The target is an ACT domain-containing protein from Clostridia. The binder is a nanobody, and its site is a face of beta strands and neighboring loops that mixes nonpolar and charged side chains.

Target sequence: MAIKQLTVFIQNKKGSVASVTEILSKNNVNLRALSIAETQDFGILRIVVNDNQTAEKVLTENGYLIKNIDIVGVKIGDEPGQLTSALNVLDYAGINVEYLYAFMARTEKHAYVVLRVEENEEAECVLTNAGFKLITQADVDKL

Starting nanobody: DVQLVESGGGLVQPGGSLRLSCAASESIENVIYIAWYRQGPGEQRELVAVIESNGDSAYADSVKGRFTISRDNAKNMVYLLMSNLRPEDTAVYYCNRGGRGPWGQGTQVTVSS

Backbone model:
């Protein structure tokens, strides 16, 4: 149900985003989504990839400190207010969204978003009951 | 800028435990992450553990299962609980924001064989 996010802790120039993407590219891992939470000199890179196992291995081998977590993926329609509707549904249910980011790829009619919440199953249930379609790791791997 | 001061180091036997403390001069509630680093004699400083503002943590492979990082936002403190200590854990330990300066004086941990 949930999909995998790798959290990469970036420090100094050694941990730059370009270096991470280069390592992934050289190991045939495709980035599906990414987000940076940063200050001037350091930050947190959050990524969703098509081959989580390989990504975790090669980044660790290259000296990065990383964490693997489960996050919720949801398909958002292209009409105005669709993301707002999904967020309002979660808010009404008392579910806090810590952060979210979008997939790099989208269809003409849809975008894909990932959400960090405390209880994944609760958020998934609320979103599906409201008519939103979730994405799986198998979807991420093929898309 | 948040000032970070390390304490709690000491001499311990192999297999022992220590808890290091990192006291912040200001609120750490919204600091993206705080990390513990260590530097052995003649070695470069290495990242040991991180804790995000939301409490999520990550560890270097060399310390996984033995070290636990935690934070207490009300006290502006970050802790590193070190268990099952080994001689190779001997180092000066520092807490810092993403490896940017300035660095504190650190706290010495010595694990005698």
């Amino acid at each position: 149900m949930a999909i995998k996010q790798l959290t990469v802790f970036i420090q100094n120039k050694k941990g730059s985003v370009a270096s991470v993407t280069e390592i992934l590219s050289k190991n045939n891992v495709n980035l599906r989504a990414l987000s940076i939470a940063e200050t001037q000199d350091f930050g947190i890179l959050r990524i969703v990839v098509n081959d989580n196992q390989t990504a975790e291995k090669v980044l660790t081998e290259n000296g990065y400190l990383i964490k693997n977590i489960d996050i919720v993926g949801v398909k958002i329609g292209d009409e105005p207010g669709q993301l707002t509707s999904a967020l309002n549904v979660l808010d009404y249910a008392g579910i806090n969204v810590e952060y979210l980011y979008a997939f790099m790829a989208r269809t003409e009619k849809h975008a894909y978003v990932v959400l960090r919440v405390e209880e994944n199953e609760e958020a998934e249930c609320v979103l599906t009951n409201a008519g939103f379609k979730l994405i799986t790791q198998a979807d991420v791997d093929k898309l | 800028d948040v000032q970070l001061v390390e304490s709690g180091g000491g001499l311990v036997q192999p297999g022992g435990s220590l808890r290091l403390s990192c006291a912040a001069s200001e609120s750490i509630e919204n600091v993206i992450y705080i990390a513990w680093y260590r530097q052995g004699p003649g070695e470069q400083r290495e990242l040991v553990a991180v804790i995000e503002s939301n409490g999520d943590s990550a560890y270097a492979d060399s310390v996984k299962g033995r070290f636990t990082i935690s934070r207490d936002n009300a006290k502006n403190m970050v802790y590193l609980l070190m268990s099952n200590l080994r001689p190779e854990d001997t180092a000066v330990y520092y807490c810092n924001r993403g490896g940017r300066g300035p660095w504190g004086q650190g706290t010495q941990v010595t694990v005698s064989s």

All structures and outcomes here are computed, not measured. Residues are numbered sequentially along each chain, not by an antibody scheme. Each candidate makes substitutions in the current lead, initially the starting nanobody, and is compared with it.

Q: In CDR1, Ile32 rests on target Glu38, Thr39 and Ile44. Tyr33 lies against target Phe9, Phe42, Gly43 and Ile44 and hydrogen-bonds to the Ile10 backbone. What follows from Ile32 to Leu with Tyr33 to Ala?

A: Predicted affinity increases, and this candidate becomes the current lead. Leu32 keeps the same partners, while Ala33 touches only Phe42. Several contacts are lost, but binder Ala35 and Val50 now reach Phe42 too. Removing the bulky ring may let the surfaces settle together, though neither substitution is tested alone.

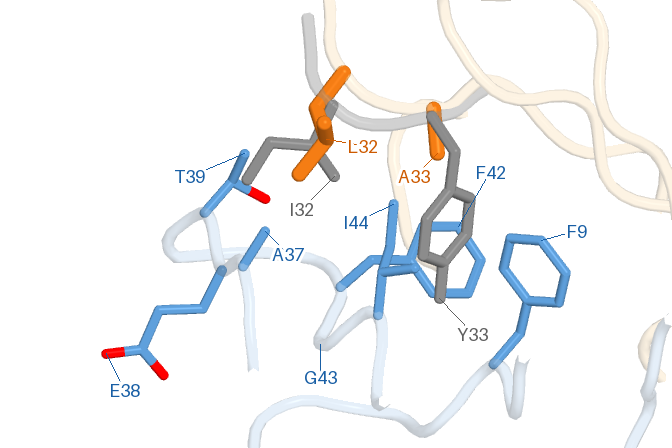
Ile32 to Leu and Tyr33 to Ala near target Phe9, Phe42 and Ile44, with old side chains gray, new ones orange and target residues blue. Dashes in these pictures mark polar contacts in a single prediction; the discussion ignores those that don't recur across predictions.

Q: Asn54 in CDR2 packs against and hydrogen-bonds to target Glu98, and Arg97 in CDR3 touches target Asp41. How does Asn54 to Thr with Arg97 to Lys fare?

A: Predicted binding is essentially unchanged, so the current lead stays. Thr54 loses the hydrogen bond but contacts both Glu98 and Tyr99, while Lys97 only grazes target Thr39 and Phe42. Small gains and losses may cancel.

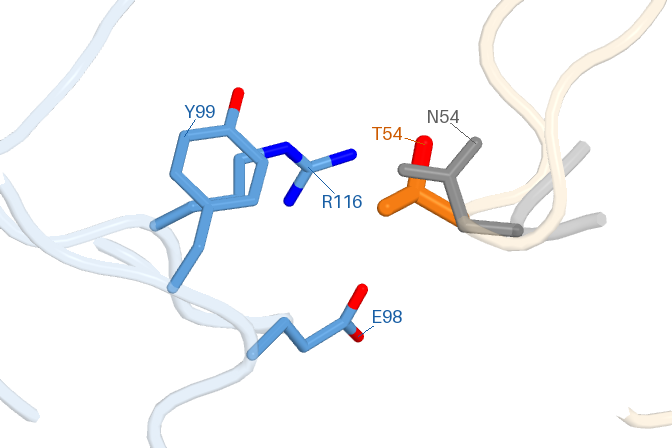
Asn54 to Thr beside target Glu98, Tyr99 and Arg116.

Q: Ala35 in CDR1 contacts target Phe42, and Gly98 in CDR3 brushes target Gln11, Asp41 and Phe42. What happens with Ala35 to Tyr and Gly98 to Tyr?

A: Predicted binding is reduced, and both are dropped. Tyr35 still meets Phe42 and Tyr98 makes only glancing contact, while binder Val50 loses target Phe42 and Leu65. The added rings probably crowd the interface.

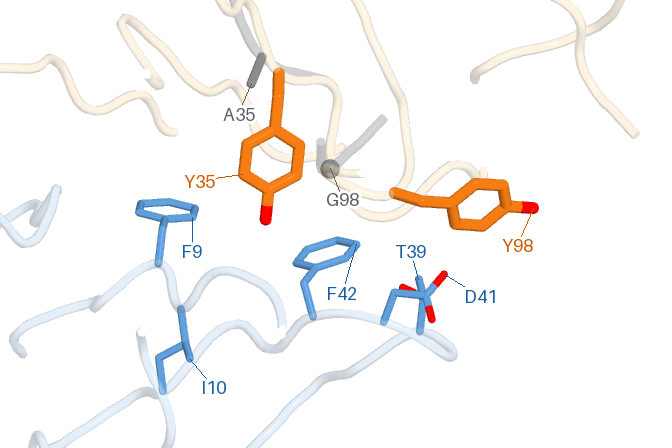
Gly98 to Tyr and Ala35 to Tyr near target Phe9, Asp41 and Phe42.

Q: Binder Asn54 still packs against target Glu98 and hydrogen-bonds to it. What does Asn54 to Leu do on its own?

A: Predicted binding is improved, and Leu54 joins the current lead. It gives up the hydrogen bond but lies against target Glu98, Tyr99 and Arg116. An aromatic ring and the carbon stems of charged residues can form a nonpolar seat, and covering this one appears to be worth more than the polar contact.

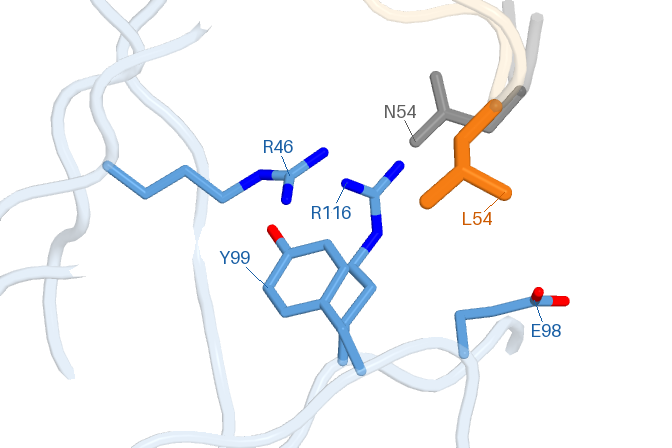
Asn54 to Leu among target Arg46, Glu98, Tyr99 and Arg116.

Q: Ser57 in CDR2 only skims target Phe9 and Lys67, and Gly99 in CDR3 has no stable contact. What is the effect of Ser57 to Ala with Gly99 to Glu?

A: Predicted affinity increases, and both are carried forward. Ala57 just brushes Lys67, while Glu99 now packs against target Gln11. That added contact is a plausible cause, perhaps helped by the positive charge of nearby target Lys13, but the two substitutions cannot be separated.

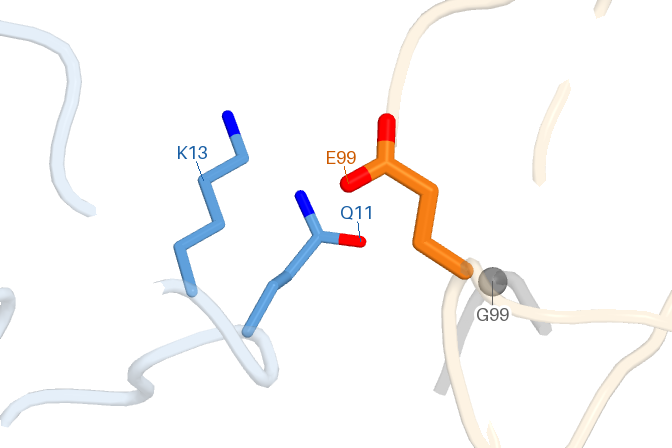
Gly99 to Glu near target Gln11 and Lys13.

Q: Neither Ile34 in CDR1 nor Gly101 in CDR3 touches the target consistently. What comes of Ile34 to Leu with Gly101 to Ala?

A: Predicted binding stays about level, and neither is kept. Leu34 remains out of contact and Ala101 grazes target Asp41. Binder Arg97 gains a salt bridge to Asp41, which apparently adds little.

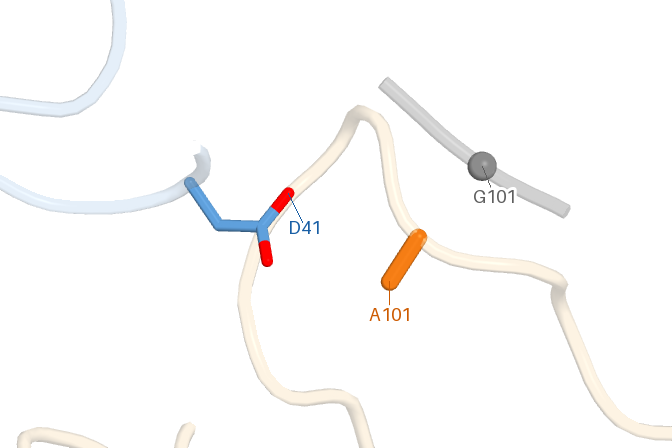
Gly101 to Ala near target Asp41.

Q: Ser53 sits in CDR2 with no lasting target contact. How does Ser53 to Asp compare?

A: There is no real change in predicted affinity, and the current lead stands. Asp53 finds no partner either, so its charge probably just faces solvent.

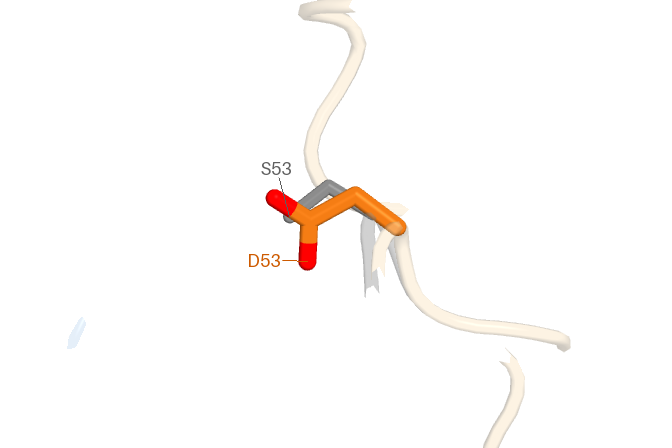
Ser53 to Asp, with no target residue close enough to draw.

Q: Asn30 and Val31 in CDR1 also lack steady contacts. What results from Asn30 to Gly with Val31 to Ile?

A: Predicted binding is about the same, and the pair is not adopted. Both new residues stay clear of the target, which likely explains the indifference.

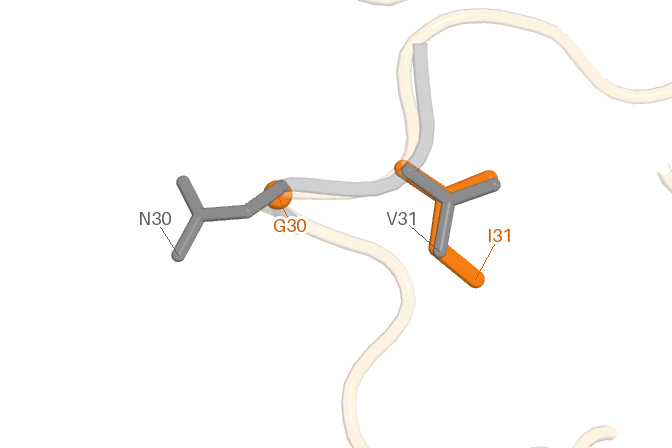
Asn30 to Gly and Val31 to Ile, with no target residue within drawing range.

Q: Val50 in CDR2 packs against target Phe9, Phe42 and Leu65, while binder Gly98 lightly touches target Asp41 and Phe42. What about Val50 to Leu with Gly98 to Ser?

A: Predicted affinity decreases, so the candidate is set aside. Ser98 gains a hydrogen bond to Asp41, but Leu50 loses Leu65, and binder framework residue Tyr37 loses its hydrogen bond to target Gln11. Leucine may fit this nonpolar cluster less neatly than valine, although Ser98 could share the blame.

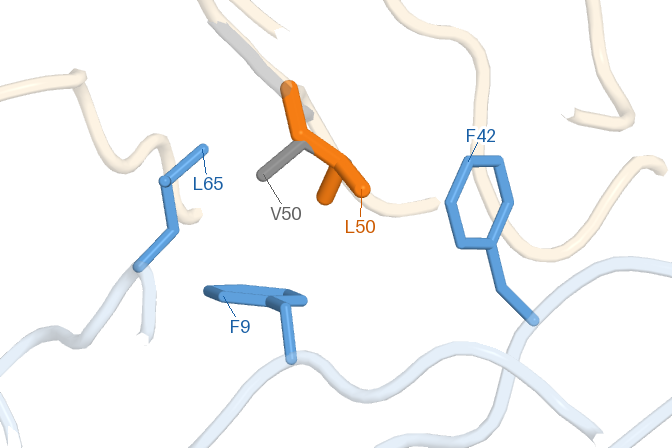
Val50 to Leu against target Phe9, Phe42 and Leu65.

Q: Binder Val50 has those same partners, and Arg100 in CDR3 forms a hydrogen bond to target Gln40 and a salt bridge with Asp41. Where do Val50 to Tyr and Arg100 to Thr leave the design?

A: Predicted binding is sharply reduced, and both are discarded. Tyr50 contacts Phe9, Ile44 and Leu65 but not Phe42, and Thr100 has only a hydrogen bond to Asp41. Binder Ala35 loses Phe42, Glu52 loses Phe9, and Tyr37 loses its bond to Gln11. Crowding at the center and the missing salt bridge may both contribute.

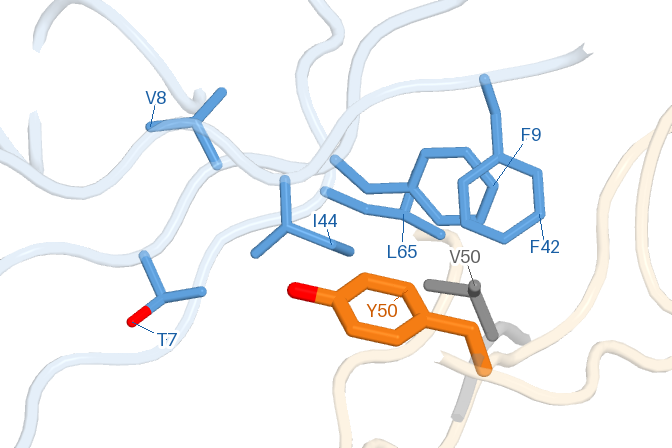
Val50 to Tyr among target Phe9, Phe42, Ile44 and Leu65.

Q: Binder Leu54 lies against target Glu98, Tyr99 and Arg116. How does Leu54 to Lys perform?

A: Predicted affinity decreases steeply, and leucine stays. Lys54 keeps only the Glu98 contact and forms no salt bridge with it. Lost packing, together with a positive charge close to target Arg46 and Arg116, is the likely cost.

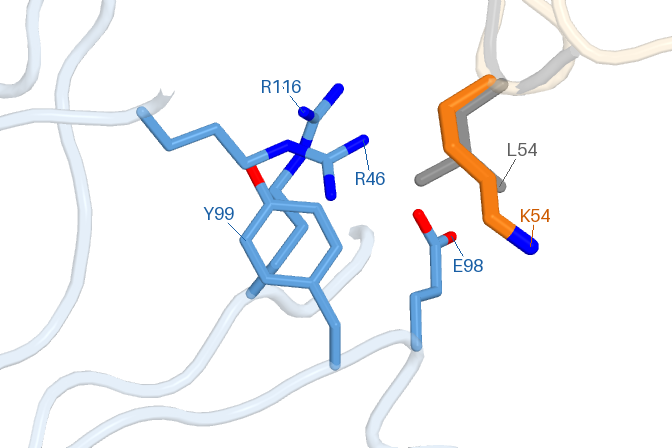
Leu54 to Lys near target Arg46, Glu98, Tyr99 and Arg116.

Q: Asp56 in CDR2 forms a salt bridge with target Arg116. What does Asp56 to Tyr bring?

A: Predicted binding is greatly reduced, so Asp56 remains. Tyr56 packs against target Ile69 and Arg116 and hydrogen-bonds to the arginine. Elsewhere, binder Arg97 gains a salt bridge to Asp41 and Glu99 a hydrogen bond to Gln11. These additions do not compensate, which suggests that a compact negative partner for Arg116 matters more than extra contacts.

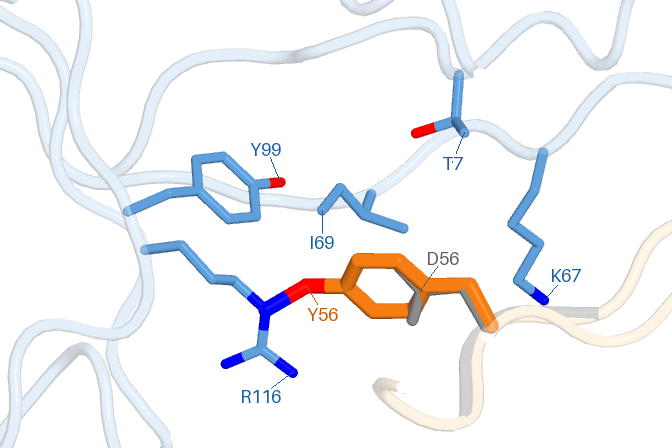
Asp56 to Tyr beside target Lys67, Ile69 and Arg116.

Q: In CDR2, Glu52 rests on target Phe9 and Ile44, and Ala57 skims target Lys67. What is the result of Glu52 to Asp with Ala57 to Gly?

A: Predicted binding is effectively unchanged, and the current lead is retained. Asp52 keeps both contacts and adds a salt bridge with target Arg46, while Gly57 still skims Lys67. The contacts do not explain why the bridge brings no gain.

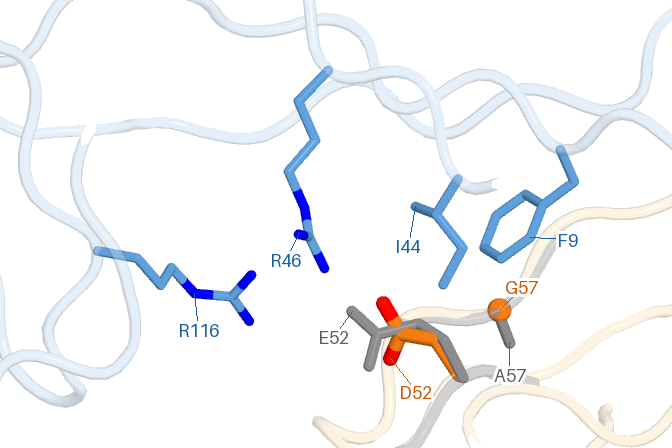
Glu52 to Asp and Ala57 to Gly, with target Phe9, Ile44, Arg46 and Arg116.

Q: Binder Ala33 touches target Phe42, and binder Glu99 touches target Gln11. What follows from Ala33 to Arg with Glu99 to Ser?

A: Predicted affinity decreases, and neither is kept. Both positions hold their partners, and Ser99 adds a hydrogen bond to the target Asp41 backbone. However, binder Leu32 trades Glu38 and Thr39 for Phe42, and Ala35 loses Phe42. The long arginine may displace CDR1, though losing the charge of Glu99 could also matter.

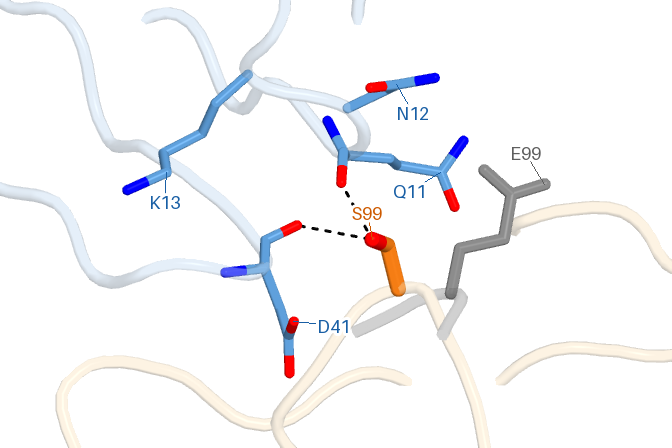
Glu99 to Ser near target Gln11, Asn12, Lys13 and Asp41.

Q: Binder Val50 contacts target Phe9, Phe42 and Leu65, and binder Glu52 contacts Phe9 and Ile44. How does Val50 to Thr with Glu52 to Asp turn out?

A: Predicted binding is reduced, leaving the current lead in place. Asp52 again bridges to target Arg46, but Thr50 retains only Phe9. Since Asp52 was tolerated alongside Gly57, threonine is the likelier cause: it resembles valine in shape but puts a hydroxyl into a nonpolar cluster.

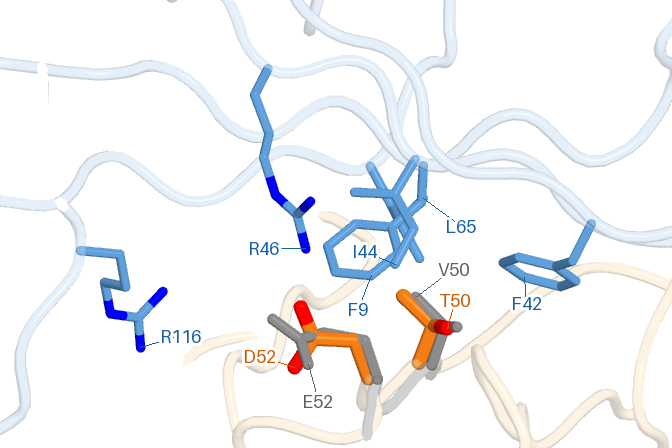
Glu52 to Asp and Val50 to Thr near target Phe9, Phe42, Arg46 and Leu65.

The best design overall is the fifth candidate, which carries Ile32 to Leu, Tyr33 to Ala, Asn54 to Leu, Ser57 to Ala and Gly99 to Glu. Its predicted binding is greatly improved over the start, and its interface is modelled with confidence.

Final nanobody: DVQLVESGGGLVQPGGSLRLSCAASESIENVLAIAWYRQGPGEQRELVAVIESLGDAAYADSVKGRFTISRDNAKNMVYLLMSNLRPEDTAVYYCNRGERGPWGQGTQVTVSS

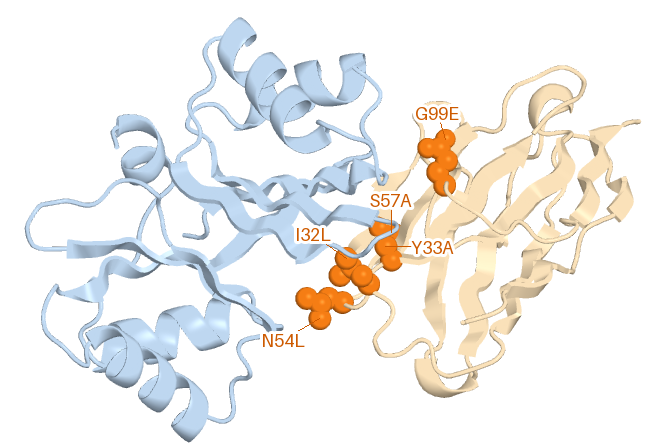
The whole final complex, with the target pale blue, the binder pale orange and side chains that differ from the start as orange spheres.

The predictions favor a binder that covers target Phe9, Phe42, Ile44 and Leu65 with modest nonpolar side chains: Leu32, Ala33, Ala35, Val50 and Ala58, supported by framework Leu47. Beside this patch, they favor leucine at binder position 54, against target Glu98, Tyr99 and Arg116, and aspartate at 56 to pair with Arg116. Position 52 accepts either acidic residue. At the polar edge, the favored design has Tyr37 and Glu99 meeting target Gln11, and Arg100 engaging target Gln40 and Asp41.

The clearest things to avoid are lysine at binder position 54 and tyrosine at 56. Paired substitutions also argue, less directly, against bulk at 33, 35 and 98 and against larger or more polar residues at 50. Changes at 30, 31, 34, 53 and 101 make little predicted difference, and an extra hydrogen bond or salt bridge does not by itself raise predicted affinity.